Engineer: A methionine on one helix of the target, a bacterial GNAT family N-acetyltransferase, touches two helices of our 66-residue minibinder at once.

The target sequence is MELRQITTGKMDFMDLLLLGDEQEDMVMKYLERGEMAALFDGEDAIALSVVTKEGENLWELKNIAVLPAFQGKGYGKQLVRFWQEKLEGKGILQVGTGETPKTMGFYMACGFQFSHRITDFFVHHYDHPIVEDGILLKDMVYFSYKL

The starting binder is SKVEELAQEIFDFLEENAEYFDPEVIKNFKEFVKYALENKIPDIERLLKMMLEFIKDEKEENKKKQ

Predicted starting complex, target first:
């Protein structure tokens, strides 16, 4: 696998982006201003992540996705580690995610700690129910990592 | 209660298998479980069951890296 930073043509990755964030208009809120890194198997992207700068010392992981056939192999952690290393010393990296054990466990295993919740985020910002791991998402939970 | 038993099982597992985790990771999992109990998160029994399974899988992944 080869990691590449994607500076142009980010819209070409929309199918993979929608695995990480199911609604295109939500992705479009951050895609242009975000920094994207992707993992390639040859010329095929199999995983990606998007990080935005939200303040002078605040960064946010807006999207992370791994193709189903490549999940469970550490590629998501590899993408997170890339950002943790690239942004070392630059403040805080935060992430908002659904309140499911798998995703929360993933971030805690990457060294993130629970920060806060936003009540009914998925109810208010998505035009359909979002279900992950059999759980209907309502609140968004934020995790943070000191860079 | 079942919820308290699951929480204790998570704590016990992390402590018994501490060599397979970064200490900060252990701290973060324990703090989240305490938060979940204190804030009466909906469907907490299912949440803790799934989290215990995740932590067991994470141990096995970390064991392979040793």
């Amino acid at each position: 696998m080869e990691l590449r930073q994607i500076t142009t043509g980010k819209m070409d990755f929309m199918d993979l982006l929608l695995l990480g964030d199911e609604q295109e208009d939500m992705v479009m809120k951050y895609l242009e201003r975000g920094e994207m890194a992707a993992l390639f198997d040859g010329e095929d992207a199999i995983a990606l992540s998007v990080v935005t700068k939200e303040g002078e010392n605040l960064w946010e992981l807006k999207n992370i996705a791994v193709l189903p056939a490549f999940q469970g192999k550490g590629y998501g952690k590899q993408l997170v580690r890339f950002w943790q290393e690239k942004l070392e010393g630059k403040g805080i990296l935060q992430v908002g995610t659904g309140e499911t054990p798998k995703t929360m466990g993933f971030y805690m295993a990457c060294g993130f700690q629970f920060s806060h919740r936003i009540t009914d985020f998925f109810v208010h910002h998505y035009d359909h129910p979002i279900v992950e791991d059999g759980i209907l998402l309502k609140d968004m939970v934020y995790f943070s990592y000191k860079l | 209660s079942k919820v308290e038993e699951l929480a204790q099982e998570i704590f016990d597992f992390l402590e018994e298998n501490a060599e397979y985790f970064d200490p900060e990771v252990i701290k973060n999992f324990k703090e989240f479980v305490k938060y979940a109990l204190e804030n009466k998160i909906p469907d907490i029994e299912r949440l803790l069951k799934m989290m215990l399974e995740f932590i067991k899988d994470e141990k096995e992944e970390n064991k392979k890296k040793q």

How is that site arranged?

Analyst: The methionine is the target's Met108. Its helix also presents Pro101, Met104, Gly105 and Ala109, with Phe114 on a nearby strand and charged residues around them. The binder's second and third helices cover this patch. Every structure and outcome here is a computed prediction, not a laboratory measurement.

Engineer: The first trial changes valine 25 to asparagine in the binder's second helix, where it touches the target's Ala109. How does that affect binding?

Analyst: Predicted binding strength decreases, and the binder has no reliable placement. A polar amide probably makes a poor partner for alanine's methyl group.

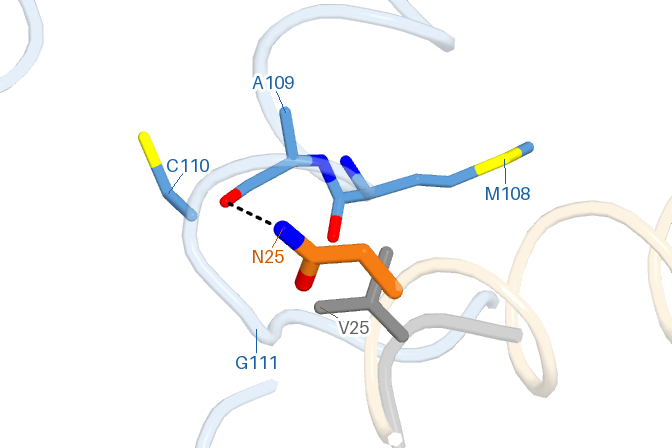
Valine 25 to asparagine near the target's Met108 and Ala109, with the old side chain gray, the new one orange and target residues blue. Here and below, any dashes link polar atoms that lie close in one sampled model; only those that persist from model to model count as bonds in the text.

Engineer: On the same helix, Phe32 contacts the target's Met104, Met108 and Phe114. Is phenylalanine 32 to leucine a gain-of-binding change?

Analyst: No, it is predicted to lose a great deal of binding, and its position becomes uncertain. Leucine is hydrophobic but may be too small to span all three partners.

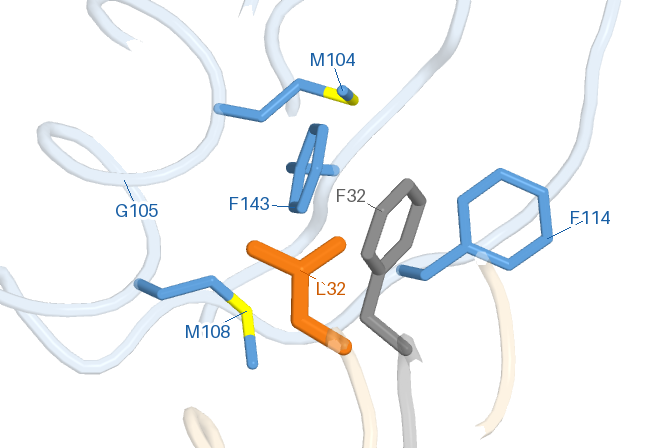
Phenylalanine 32 to leucine, with the target's Met104, Met108 and Phe114.

Engineer: In the binder's third helix, Met50 rests on the target's Pro101. Would methionine 50 to glutamate mature affinity?

Analyst: Yes, predicted affinity rises sharply, making this the best design so far. Glu50 still touches Pro101, while the binder's Arg46 now reaches the target's Ile135 and its Met51 reaches the target's Met104. The helix may settle more snugly, though the contacts don't explain why a charge helps.

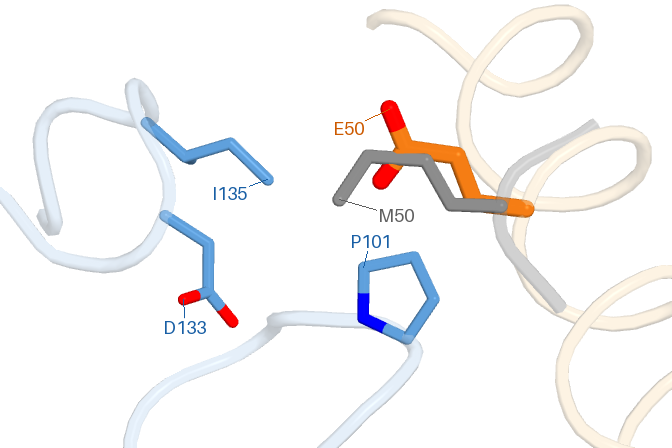
Methionine 50 to glutamate, with the target's Pro101, Asp133 and Ile135.

Engineer: With Glu50 carried forward, the binder's Met51 touches the target's Pro101, Met104 and Met108. Could methionine 51 to tyrosine weaken the interaction?

Analyst: Yes, it is expected to weaken it greatly, leaving no dependable bound arrangement. A rigid ring probably cannot fit where methionine bends between neighbors.

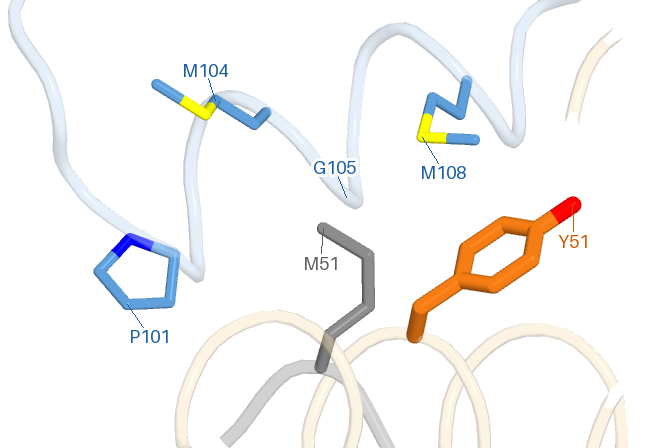
Methionine 51 to tyrosine, with the target's Pro101, Met104 and Met108.

Engineer: Phe29, in the binder's second helix, lies over the target's Gly105 and Met108. Does phenylalanine 29 to leucine bind more tightly than the best design so far?

Analyst: No, modelled binding is far weaker, and the docking is unresolved. Glycine leaves an exposed stretch of helix that a broad ring may cover better.

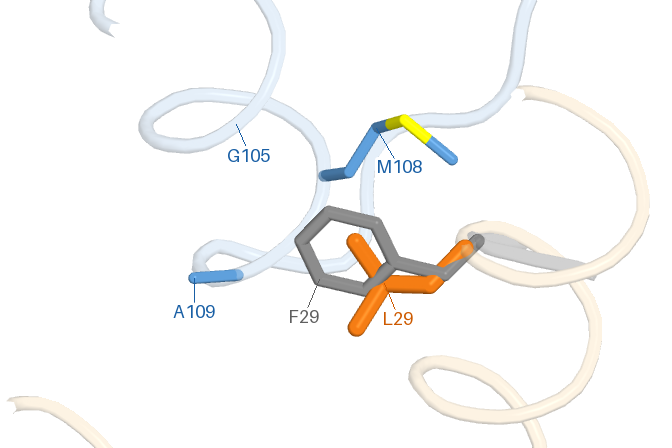
Phenylalanine 29 to leucine, with the target's Gly105, Met108 and Ala109.

Engineer: What is the impact of phenylalanine 29 to histidine, at that same contact?

Analyst: Predicted strength falls steeply, again without a trustworthy placement. Histidine is flat but smaller and more polar, so the spot seems to need both breadth and hydrophobicity.

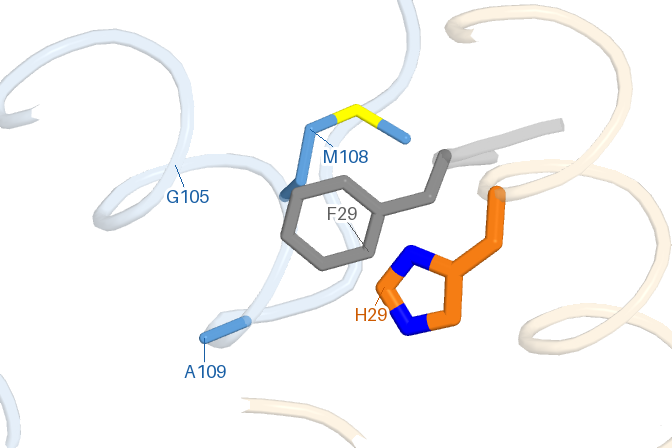
Phenylalanine 29 to histidine, with the target's Gly105, Met108 and Ala109.

Engineer: Next door, the binder's Asn28 hydrogen-bonds to the target's backbone at Gly111 and Phe112, and touches Phe112 and Gln113. Does asparagine 28 to threonine gain binding?

Analyst: No, the predicted loss is large. Thr28 touches the target's Met108 and Gln113 but makes neither hydrogen bond, probably because it lacks the amide's reach.

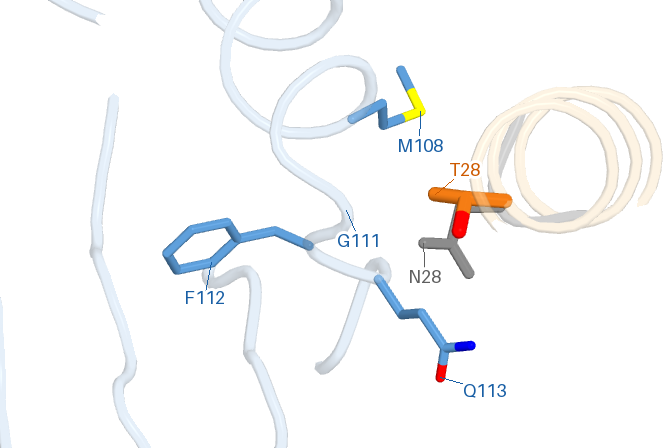
Asparagine 28 to threonine, with the target's Gly111, Phe112 and Gln113.

Engineer: Back at the binder's contact with the target's two methionines and Phe114, is phenylalanine 32 to valine affinity-maturing?

Analyst: No, computed affinity erodes badly, and no convincing complex emerges. Like leucine, valine presumably leaves the ring's space unfilled.

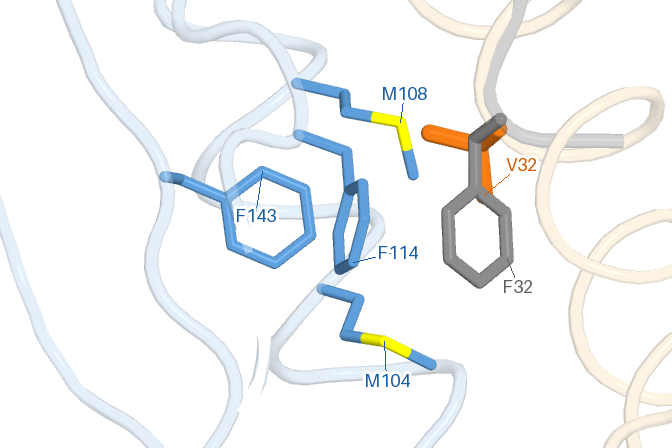
Phenylalanine 32 to valine, laid onto the earlier design's pose, with the target's Met104, Met108 and Phe114.

Engineer: Glu58, in the binder's third helix, forms a salt bridge with the target's Lys77 and touches Ala109. Could glutamate 58 to methionine weaken binding?

Analyst: Yes, the prediction is much weaker. Met58 keeps the Ala109 contact, which the binder's Phe54 loses, and the salt bridge disappears. The missing charge is the likely cause.

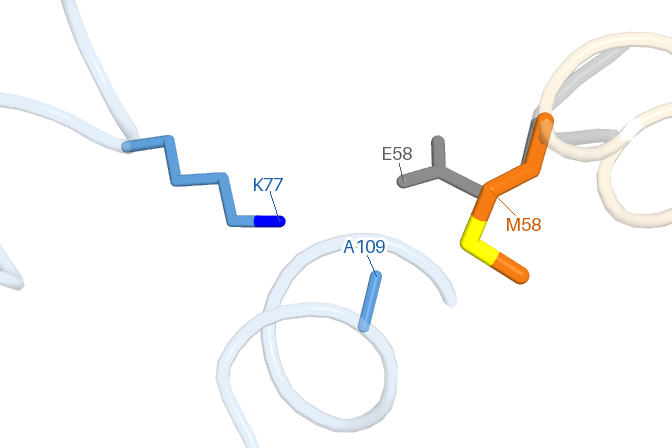
Glutamate 58 to methionine, with the target's Lys77 and Ala109.

Engineer: Tyr35, in the binder's second helix, leans on the target's Phe114 and hydrogen-bonds to Arg117. Is tyrosine 35 to tryptophan any tighter?

Analyst: No, it is predicted to be far weaker. Trp35 touches both residues but drops the hydrogen bond, suggesting that the hydroxyl matters. The binder's Leu47 and Met51 also lose the target's Met104.

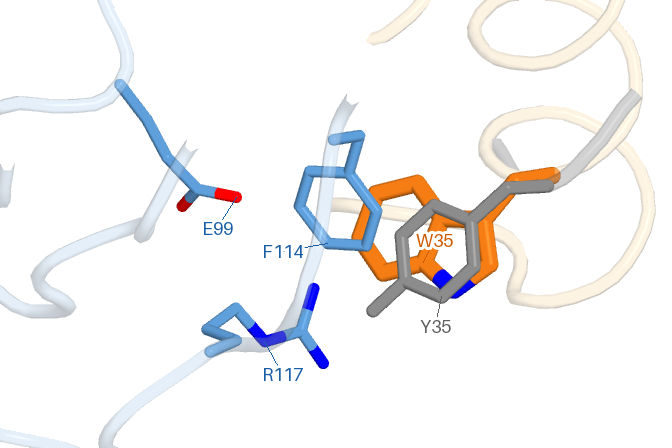
Tyrosine 35 to tryptophan, with the target's Phe114 and Arg117.

Engineer: From the binder's third helix, Phe54 covers the target's Gly105, Phe106 and Ala109. What does phenylalanine 54 to leucine do?

Analyst: Computed binding strength drops heavily. Leu54 touches the target's Lys102 and Gly105, giving up Phe106 and Ala109, and the binder's Met51 loses packing too. This shallow surface apparently suits a wide ring.

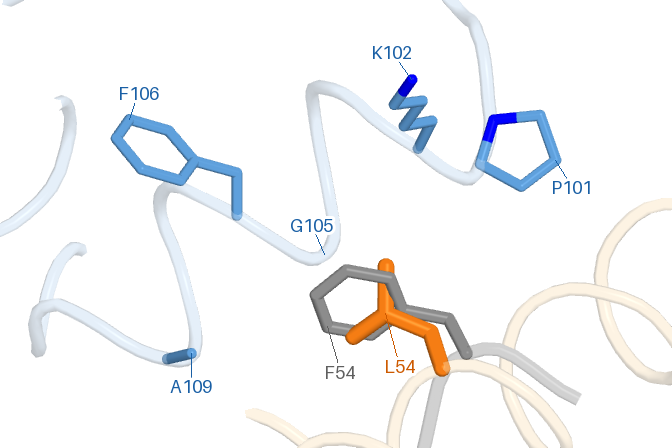
Phenylalanine 54 to leucine, with the target's Lys102, Gly105, Phe106 and Ala109.

Engineer: Returning to the binder's contact with the target's Phe114 and Arg117, is tyrosine 35 to glutamate a gain?

Analyst: No, it loses much of its predicted binding. Glu35 touches Phe114 but forms no salt bridge with Arg117. Opposite charge apparently cannot replace tyrosine's geometry.

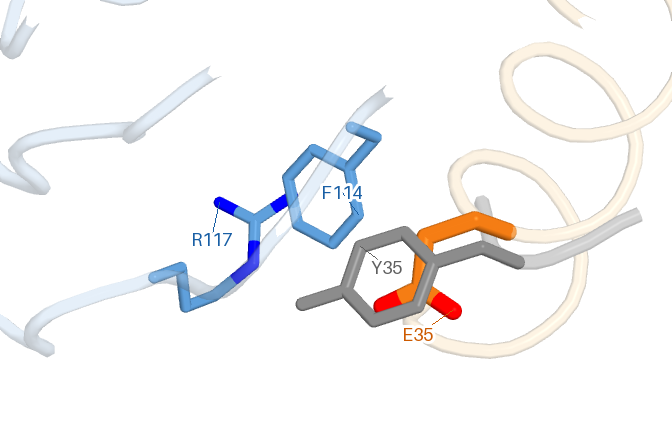
Tyrosine 35 to glutamate, with the target's Phe114 and Arg117.

Engineer: Would glutamate 58 to glutamine, at the binder's salt bridge to the target's Lys77, mature affinity?

Analyst: No, predicted affinity erodes severely. Gln58 hydrogen-bonds to Lys77 and still touches Ala109. With the shape nearly preserved, this again points to the negative charge.

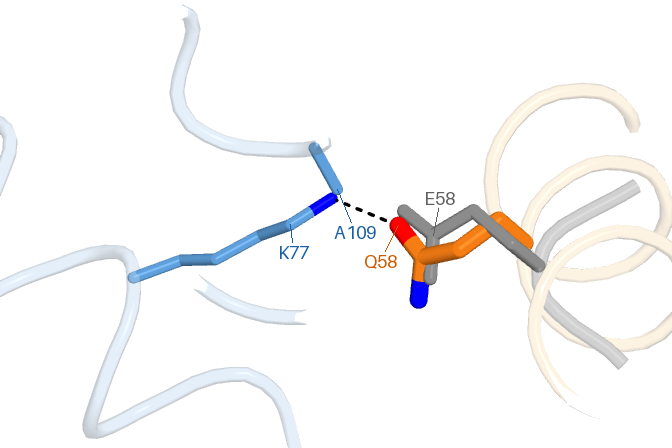
Glutamate 58 to glutamine, with the target's Lys77 and Ala109.

Engineer: Ile41, in a binder loop, only grazes the target's Glu99 and Arg117. Could isoleucine 41 to valine weaken the interaction?

Analyst: Unlikely; it is predicted to strengthen it, and becomes the best design so far. Val41 grazes the same residues, so the contacts offer no explanation.

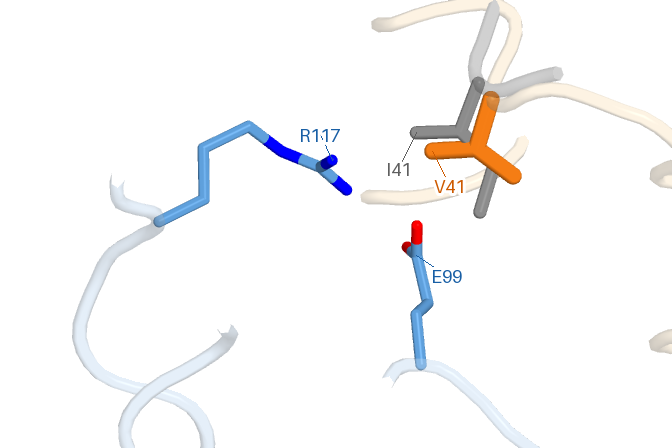
Isoleucine 41 to valine, with the target's Glu99 and Arg117.

Engineer: With Glu50 and Val41 in the binder, does tyrosine 35 to valine bind more tightly, opposite the target's Phe114 and Arg117?

Analyst: No, modelled binding is much weaker. Val35 keeps only Phe114. All three replacements lose the Arg117 hydrogen bond and the third helix's packing on the target's Met104, so tyrosine may steady the wider interface.

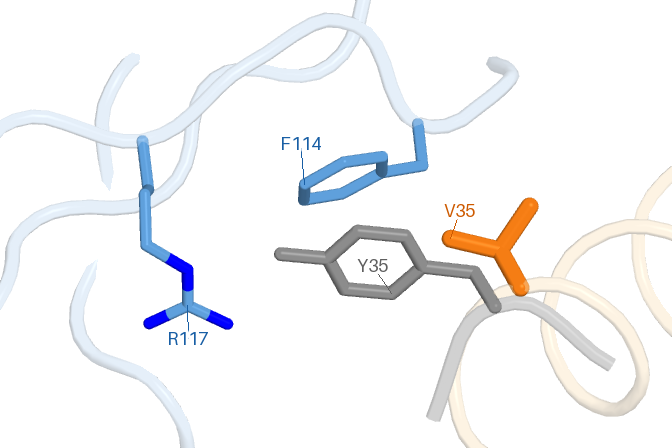
Tyrosine 35 to valine, with the target's Phe114 and Arg117.

Engineer: The binder's Asn28 still bonds to the target's Gly111 and Phe112 backbone and touches Gln113. What is the effect of asparagine 28 to tyrosine?

Analyst: Predicted strength decreases greatly, with no clear binding position. The ring is probably too bulky to reproduce those close hydrogen bonds.

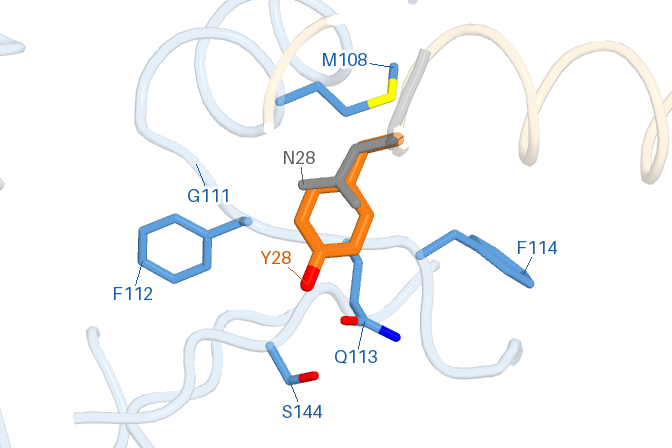
Asparagine 28 to tyrosine, laid onto the earlier design's pose, with the target's Gly111, Phe112 and Gln113.

Engineer: The binder's Phe32 still sits against the target's Met104, Met108 and Phe114. Does phenylalanine 32 to tyrosine gain binding?

Analyst: Yes, it gains predicted binding and is now the best design so far. Tyr32 keeps all three contacts and hydrogen-bonds to the target's Glu99, which the binder's Val41 now packs against. The ring likely preserves the fit while the hydroxyl adds a polar anchor.

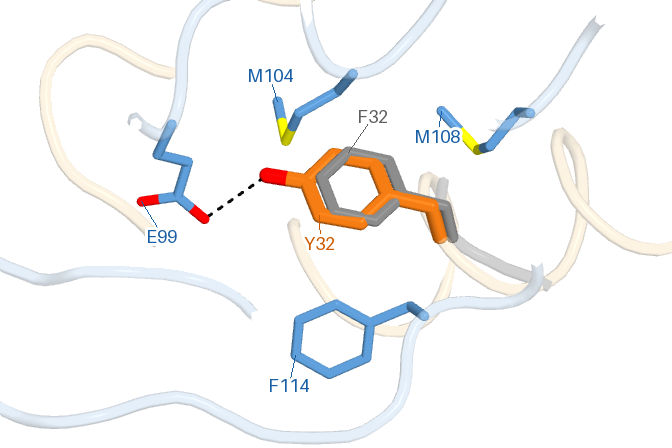
Phenylalanine 32 to tyrosine, with the target's Glu99, Met104, Met108 and Phe114.

Engineer: With Tyr32 kept, Arg46 in the binder's third helix hydrogen-bonds to the backbone of the target's Asp133. Is arginine 46 to phenylalanine affinity-maturing?

Analyst: No, predicted affinity stays about flat, so arginine remains. Phe46 trades the bond for packing on the target's Ile135, and the binder's Leu47 loses the target's Pro101. These effects may roughly cancel.

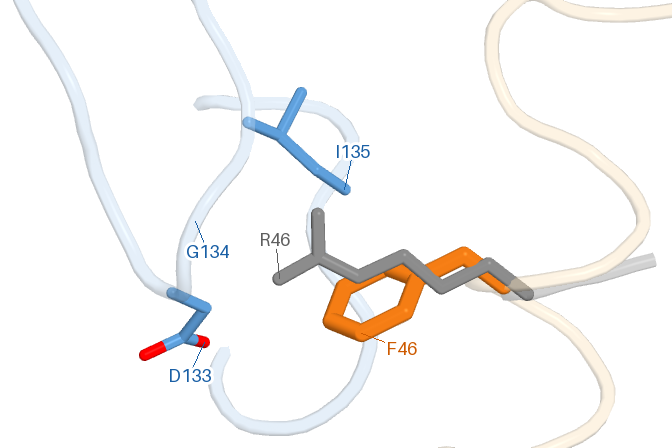
Arginine 46 to phenylalanine, with the target's Asp133, Gly134 and Ile135.

Engineer: Which design comes out best overall?

Analyst: The one combining methionine 50 to glutamate, isoleucine 41 to valine and phenylalanine 32 to tyrosine. It is predicted to bind far better than the start, with a confidently modelled interface.

Its sequence is SKVEELAQEIFDFLEENAEYFDPEVIKNFKEYVKYALENKVPDIERLLKEMLEFIKDEKEENKKKQ

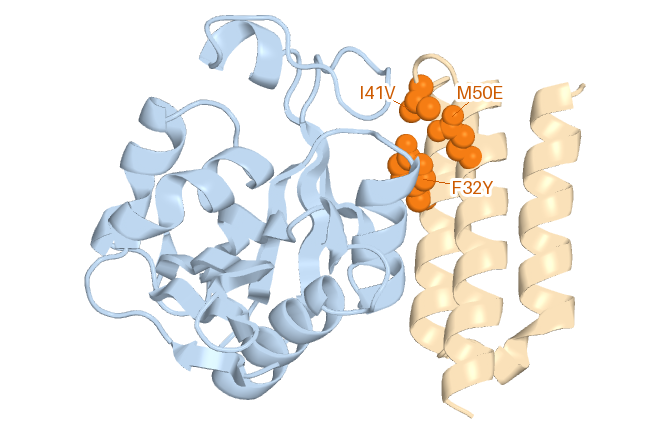
The whole final complex, with the target pale blue, the binder pale orange and side chains that differ from the start as orange spheres.

Engineer: So what does this target want from a binder?

Analyst: The predictions favor a closely fitted hydrophobic center over the target's helix, from Pro101 to Ala109. On the binder, that means phenylalanines at 29 and 54, flexible methionine at 51, nonpolar valine at 25, and an aromatic ring at 32, preferably tyrosine to reach the target's Glu99.

Around that center they favor precise polar pairs: the binder's Asn28 with the target's backbone, its Tyr35 with Arg117, and its Glu58 with Lys77. Glutamate at binder position 50 and valine at 41 help for less clear reasons, while 46 accepts arginine or phenylalanine. The predictions argue against shrinking the central rings, adding bulk at 28 or 51, replacing Tyr35, or neutralizing Glu58.